# Reshaping a nanobody's interface with CutA

The target is the divalent-cation tolerance protein CutA from Thermomonosporaceae: MTDYLQVSTTVDSRDAGMALIRSAVEARLAASGQVFGPAGSVFRHLDELGTGEEWQVFLRTTSDRYSELEKHLVDEHPWDNPEVTYTVIDGGSARYLEWLRRETTS

The starting nanobody is: DVQLVESGGGVVQPGGSLRLSCVASGYTFGDLVYGWYRQAPGKEREKVAHIKTDGSTFYADSAKGRFTISRDESKNTVYLQMNSLRPEDTAAYYCRADLSVGPIGYWGQGTLVTVSS

The two are predicted to dock like this:
């Protein structure tokens, strides 16, 4: 059984986000993605608070491709421990989900 | 704060080689991710390569097979070996250091590479 996934990561520029999406889609590891931002961020690093601007990246893929997509994103990402998480898409229009599956089949 | 100083740029003929250096100071060298970026005139800055804290590397498609990123912790230095240079590699090259998490990074001043006959 194949699940459909929305995958999330963040970057520190729009261009970095577009590059991640482009490389993942070109490799058929994701069917599509979007960059949103800038967003203000607060995070903890070495017991101090950091602040900055981030761009949220969303990608759509299938559970069959997720392990390869995760590795792809982590390898290209400039941070050692970048956010790479997912949620399951519990449903959607059949024609759209069929397209998503086709575009992530190698 | 981290300070990064690039060197090794210059003018070379197509097919030539250059080695860029980036000396880092002001932070523990082994705790940061280092990368090389470039910006050609009229173009946006683009990633060329990075090397992570565990030694793993990434190369943009334009650099694969021709460029090699490496580091020497004893000298607090990151290198970019550029081989088989082409006119389209002409750009200002920048060293960047990133924290392991979050959007905090540091840039060097850049070093100019010109590939022309």

The site joins CutA's Val74–Asn81 stretch, a helix end running into a loop, to strands carrying Phe43, His45 and Glu54. The nanobody's CDR2 hydrogen-bonds to the backbone of that stretch, while CDR3 lies across loop and strands and reaches target Asp12. Numbering is sequential along each chain, not by an antibody scheme.

All structures and binding changes here come from a computer model's assessment of predicted interfaces, not from measurement.

## Mutant 1: p.Phe58Thr and p.Ser100Gly

Binder Phe58, in CDR2, rests against target Asp75 and Glu76, while Ser100, in CDR3, pairs its backbone with target Asp80 and Asn81. The mutant is a poorer predicted binder, so the start remains the running best. It cannot be placed reliably; the missing ring or a floppier CDR3 could be responsible.

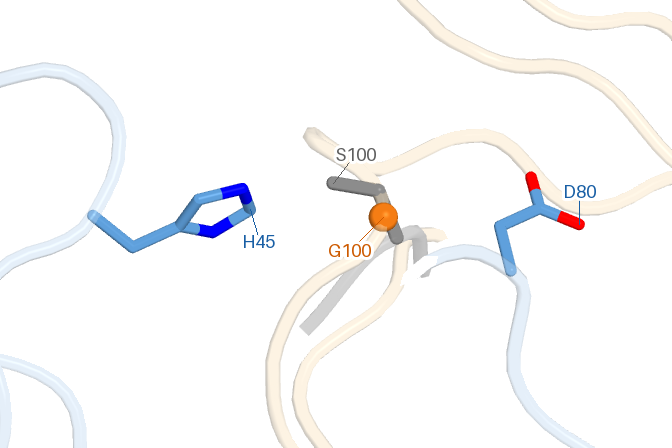
Binder p.Ser100Gly beside target His45 and Asp80, with the old side chain gray, the replacement orange and target residues blue. Throughout, dashed lines are the polar contacts of just the one model drawn; only those that persist from model to model count as bonds in the text.

## Mutant 2: p.Leu99Phe and p.Val101Asn

Both original CDR3 residues lean on target His45. Together the replacements are predicted to boost binding, and this becomes the running best. Phe99 spans target His45 and Leu46, whereas Asn101 only grazes the surface. Binder Tyr27 and Ile104 gain contact with target Leu46 and His45, respectively. Broader aromatic packing may explain the gain, though neither replacement is tested alone.

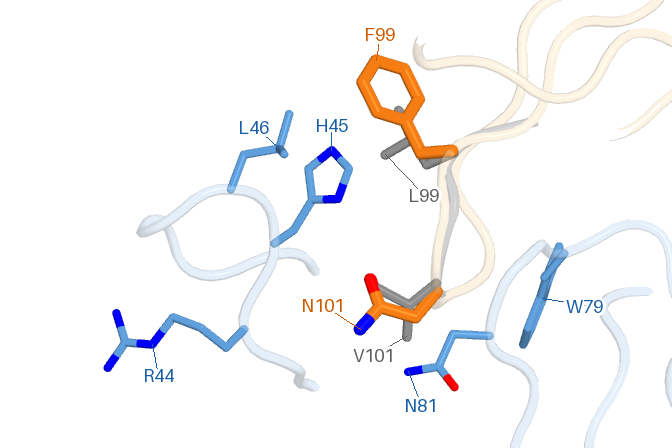
Binder p.Leu99Phe and p.Val101Asn with target Arg44, His45, Leu46, Trp79 and Asn81.

## Mutant 3: p.Ser100Leu

Binder Ser100 hydrogen-bonds, backbone to backbone, with target Asp80 and Asn81. Leucine is predicted to be harmful, so serine stays. The bonds survive and leucine adds packing against both partners, so the contacts do not explain the loss.

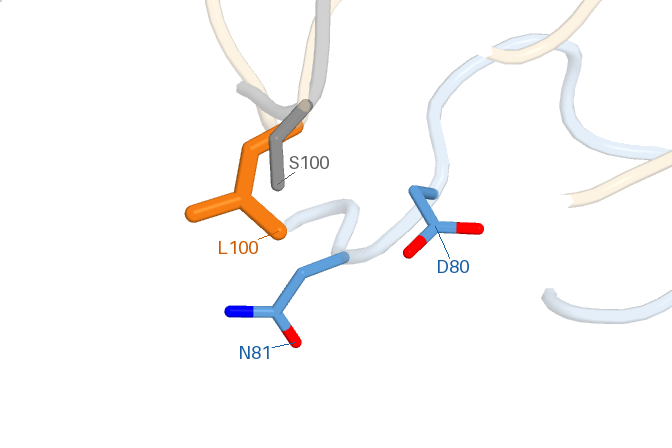
Binder p.Ser100Leu beside target Asp80 and Asn81.

## Mutant 4: p.Ile104Thr

Ile104, in CDR3, sits against target Phe43 and His45. Threonine gives a better predicted binder and is carried forward. It keeps both contacts, while binder Phe99 gains a backbone bond to target Asp80, and binder Asn101 engages target Trp79 and the Asn81 backbone. The smaller side chain perhaps lets CDR3 settle closer.

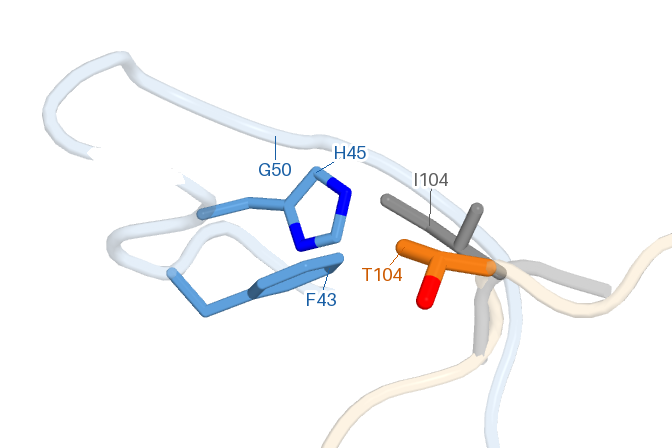
Binder p.Ile104Thr with target Phe43, His45 and Gly50.

## Mutant 5: p.Asp31Arg and p.Gly105His

Neither Asp31 in CDR1 nor Gly105 in CDR3 touches CutA consistently. The pair is predicted to diminish binding sharply and is dropped. Arg31 meets target Leu46 and His105 hydrogen-bonds to target Asp12. Meanwhile, binder Tyr27 shifts from target Leu46 to His45 and Glu48, and binder His50 releases target Asp75 and Glu76. The new contacts may come at the expense of CDR2's grip.

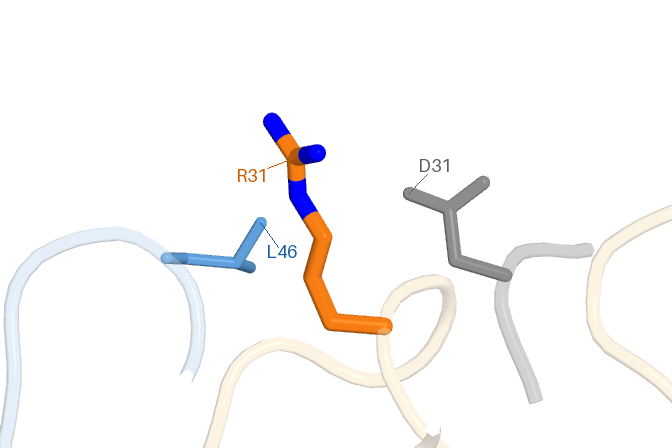
Binder p.Asp31Arg beside target Leu46.

## Mutant 6: p.Ser100Leu

With Thr104 in place, binder Ser100 still pairs with the backbone of target Asp80 and Asn81. Here leucine makes a much poorer predicted binder and is not kept. It retains the pairing and touches target His45, Asp80 and Asn81. Its bulk may strain the loop, although the contacts show no obvious penalty.

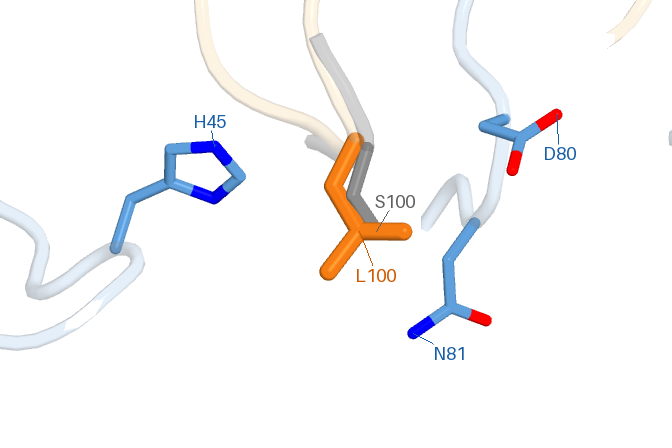
Binder p.Ser100Leu with target His45, Asp80 and Asn81.

## Mutant 7: p.Val33Gly and p.Asn101Arg

Val33, in CDR1, touches target Asp80; binder Asn101 contacts target Trp79 and bonds to the Asn81 backbone. These replacements are predicted to be very harmful and are discarded. No convincing binding arrangement emerges. Glycine removes a packing side chain, and arginine may be hard to accommodate.

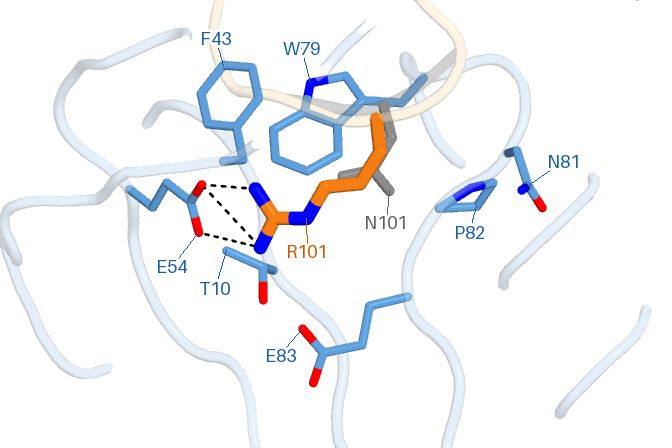
Binder p.Asn101Arg amid target residues including Phe43, Glu54, Trp79 and Asn81.

## Mutant 8: p.Tyr27Arg and p.Asp98Glu

Tyr27, in CDR1, rests on target Leu46. Asp98, in CDR3, lies against target Pro78 and Trp79, near the like-charged Asp12. The combination is predicted to diminish binding, leaving the running best unchanged. Arg27 forms a salt bridge with target Glu48, and Glu98 hydrogen-bonds to target Trp79 but remains near Asp12. Despite some new packing elsewhere, binder Val33 leaves target Asp80, and binder Lys47 and His50 lose their bonds to the target helix, which may outweigh the gains.

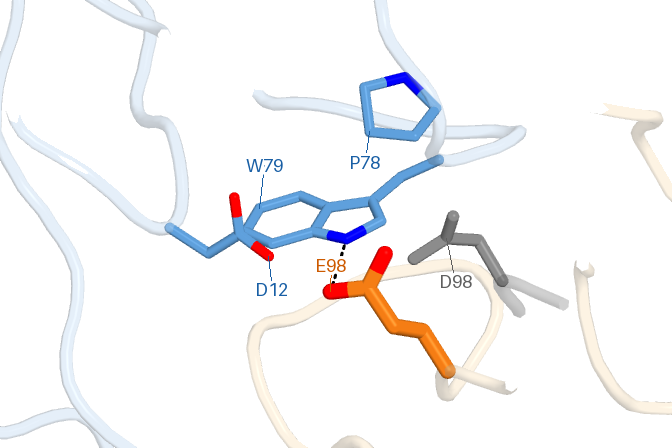
Binder p.Asp98Glu with target Asp12, Pro78 and Trp79.

## Mutant 9: p.Asp98Trp and p.Pro103Lys

Binder Asp98 adjoins target Pro78 and Trp79, while Pro103, also in CDR3, nestles among target Phe43, Gly52, Glu54 and Trp79. The result is a far poorer predicted binder and is set aside. Its placement is uncertain. Added bulk and the loss of proline's rigid ring plausibly cost more than any relief of charge repulsion.

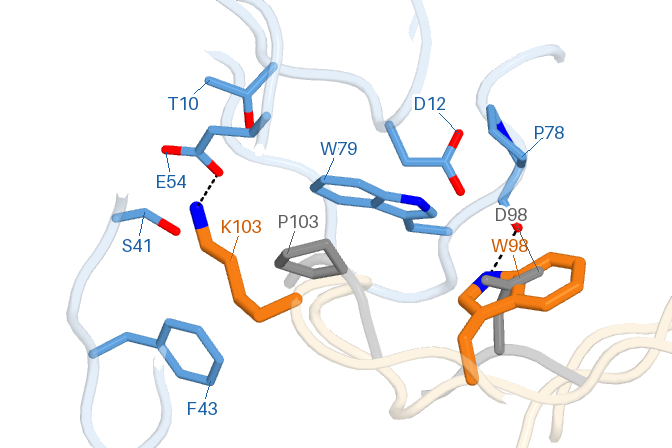
Binder p.Asp98Trp and p.Pro103Lys amid target residues including Asp12, Phe43, Glu54, Pro78 and Trp79.

## Mutant 10: p.Tyr27Met and p.Arg96Leu

Binder Tyr27 contacts target Leu46, and Arg96, in CDR3, forms a salt bridge with target Asp12. Replacing both is predicted to diminish binding greatly, so both stay. The model finds no dependable complex. Leucine cannot form the bridge, which may leave the repulsion between target Asp12 and binder Asp98 uncompensated.

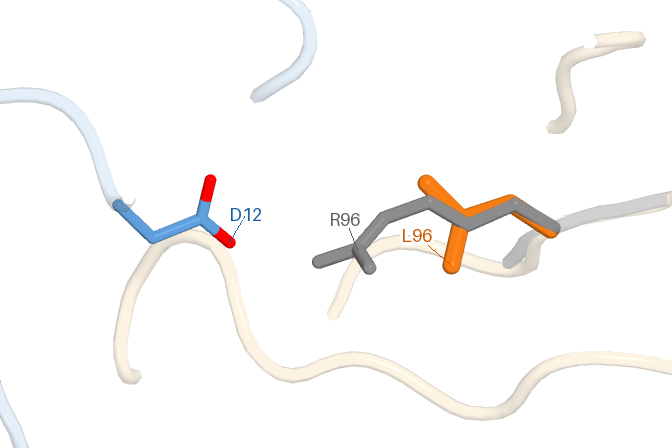
Binder p.Arg96Leu, laid onto the earlier design's pose, beside target Asp12.

## Mutant 11: p.Tyr27Leu and p.Val33Lys

In CDR1, Tyr27 and Val33 touch target Leu46 and Asp80, respectively. This pair is predicted to be strongly harmful and is rejected. The binding orientation is unresolved. Lysine may be too long for valine's space despite the nearby acid, or the lost tyrosine may matter.

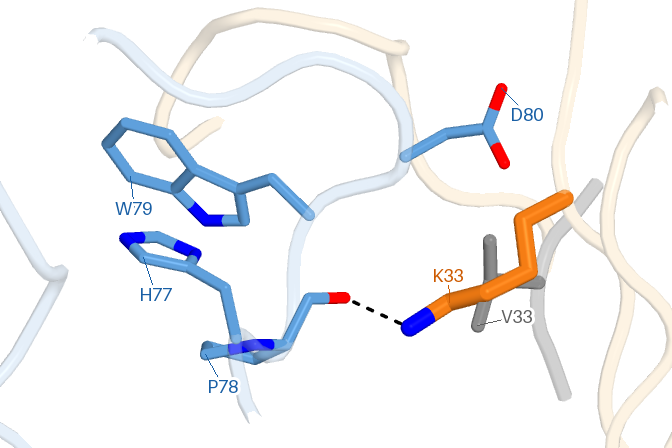
Binder p.Val33Lys with target His77, Pro78, Trp79 and Asp80.

## Mutant 12: p.Phe58Tyr and p.Asn101Tyr

Binder Phe58 touches target Glu76, and binder Asn101 meets target Trp79 and the Asn81 backbone. The replacements are predicted to be helpful, giving a new running best. Tyr58 covers target Asp75 and Glu76. Tyr101 packs among target Phe43, Glu54, Trp79 and Pro82 and hydrogen-bonds to Thr10 and Glu54. A hydroxyl-tipped ring seems well suited to this aromatic patch with polar edges, though Tyr58 may also contribute.

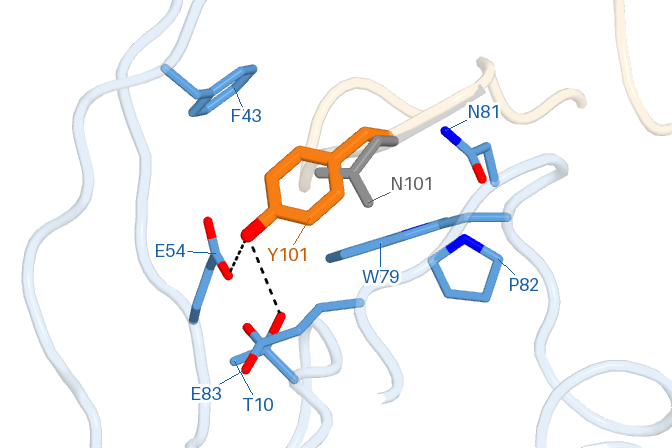
Binder p.Asn101Tyr amid target residues including Thr10, Phe43, Glu54, Trp79 and Pro82.

## Mutant 13: p.Asp31Arg and p.Tyr58Asn

Binder Asp31 has no stable partner, while Tyr58 lies over target Asp75 and Glu76. A poorer predicted binder results, and neither replacement is kept. Arg31 finds no lasting contact, Asn58 touches only target Glu76, and binder Phe99 loses its backbone bond to target Asp80. Reduced coverage of the helix end is a plausible cause.

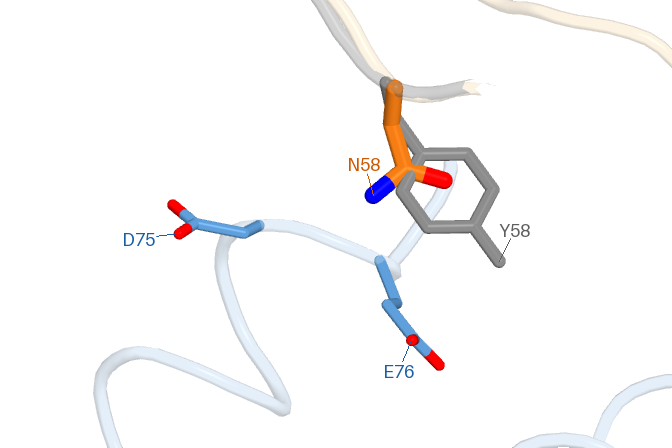
Binder p.Tyr58Asn beside target Asp75 and Glu76.

## Mutant 14: p.Ser100Leu and p.Tyr101Asn

Binder Ser100 pairs with target Asp80 and Asn81, and binder Tyr101 occupies the aromatic patch. The changes are predicted to diminish binding severely and are dropped. Leu100 keeps the pairing, but Asn101 merely brushes target Arg44, Trp79 and Asn81, and binder Gly102 loses its bond to Trp79. Vacating the patch probably compounds the cost of leucine.

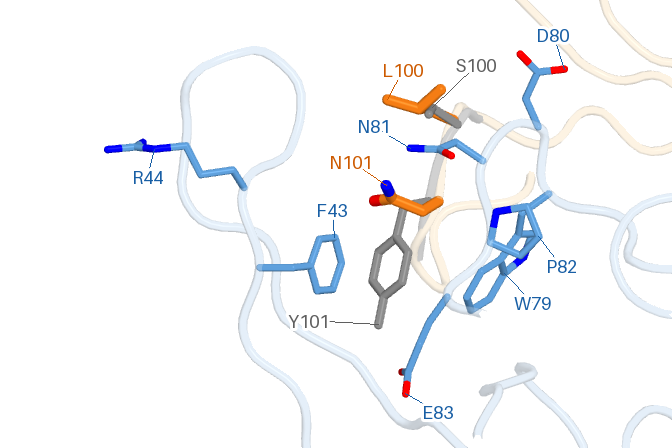
Binder p.Ser100Leu and p.Tyr101Asn amid target residues including Phe43, Arg44, Trp79, Asp80 and Asn81.

## Mutant 15: p.Asp31Arg and p.Ser100Leu

Binder Asp31 lacks a steady contact, and Ser100 bonds to target Asp80 and Asn81. This is a much poorer predicted binder, so the running best stands. Arg31 skims target Leu46, and Leu100 keeps the backbone bonds while adding packing. Binder Tyr101 and Thr104 lose packing against target Glu54 and His45, respectively, suggesting that CDR3 is nudged out of place.

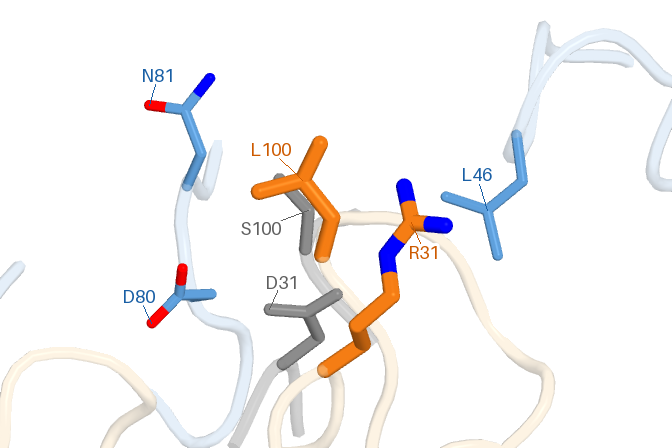
Binder p.Asp31Arg and p.Ser100Leu with target Leu46, Asp80 and Asn81.

## Mutant 16: p.Arg96Lys and p.Tyr101Asn

Binder Arg96 bridges to target Asp12, while binder Tyr101 covers the aromatic patch and bonds to target Thr10 and Glu54. The pair is predicted to be very harmful and is not adopted. Lys96 preserves the bridge, but Asn101 bonds instead to target His45 and the Arg44 backbone. Binder Tyr27, Val33 and Asp98 lose packing contacts, though Tyr27 and Lys52 make new interactions. The missing tyrosine is the likelier cause, but lysine cannot be cleared.

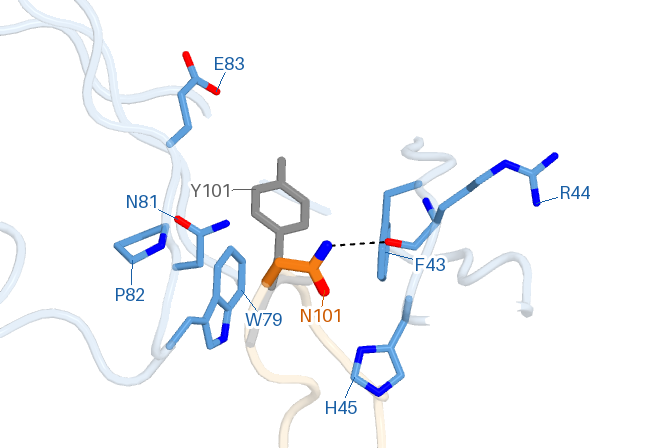
Binder p.Tyr101Asn amid target residues including Phe43, Arg44, His45 and Trp79.

## What CutA wants from a binder

Mutant 12 is best overall, carrying p.Phe58Tyr, p.Leu99Phe, p.Val101Tyr and p.Ile104Thr. It is a far better predicted binder than the start, with an interface modelled at moderate confidence.

Its sequence is: DVQLVESGGGVVQPGGSLRLSCVASGYTFGDLVYGWYRQAPGKEREKVAHIKTDGSTYYADSAKGRFTISRDESKNTVYLQMNSLRPEDTAAYYCRADFSYGPTGYWGQGTLVTVSS

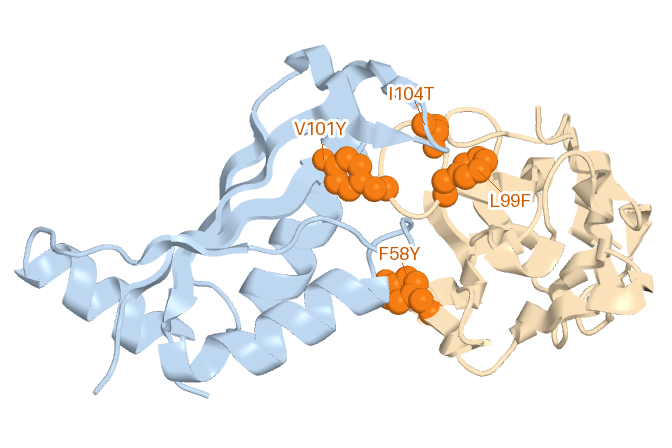
The final complex, with CutA pale blue, the nanobody pale orange and side chains that differ from the start as orange spheres.

The predictions favor an aromatic CDR3: Phe99 over target His45 and Leu46, and Tyr101 against target Phe43 and Trp79, bonding to Thr10 and Glu54. They favor small polar residues nearby, with Ser100 at the backbone pairing and Thr104 against the strand. The best design also retains Pro103's packing, compact Val33, Tyr27 on target Leu46 and Arg96's positive charge opposite target Asp12. In CDR2, a ring at position 58 appears preferred, while His50, Lys52 and Thr53 supply hydrogen bonds to the target's helix end and loop.

The clearest thing to avoid is leucine at binder position 100. Arginine at 31, nonaromatic residues at 58 and the replacements tried at 27, 33, 96, 98, 103 and 105 are also disfavored, but only on evidence from paired changes. Extra contacts alone do not ensure better predicted binding, especially when existing ones are displaced.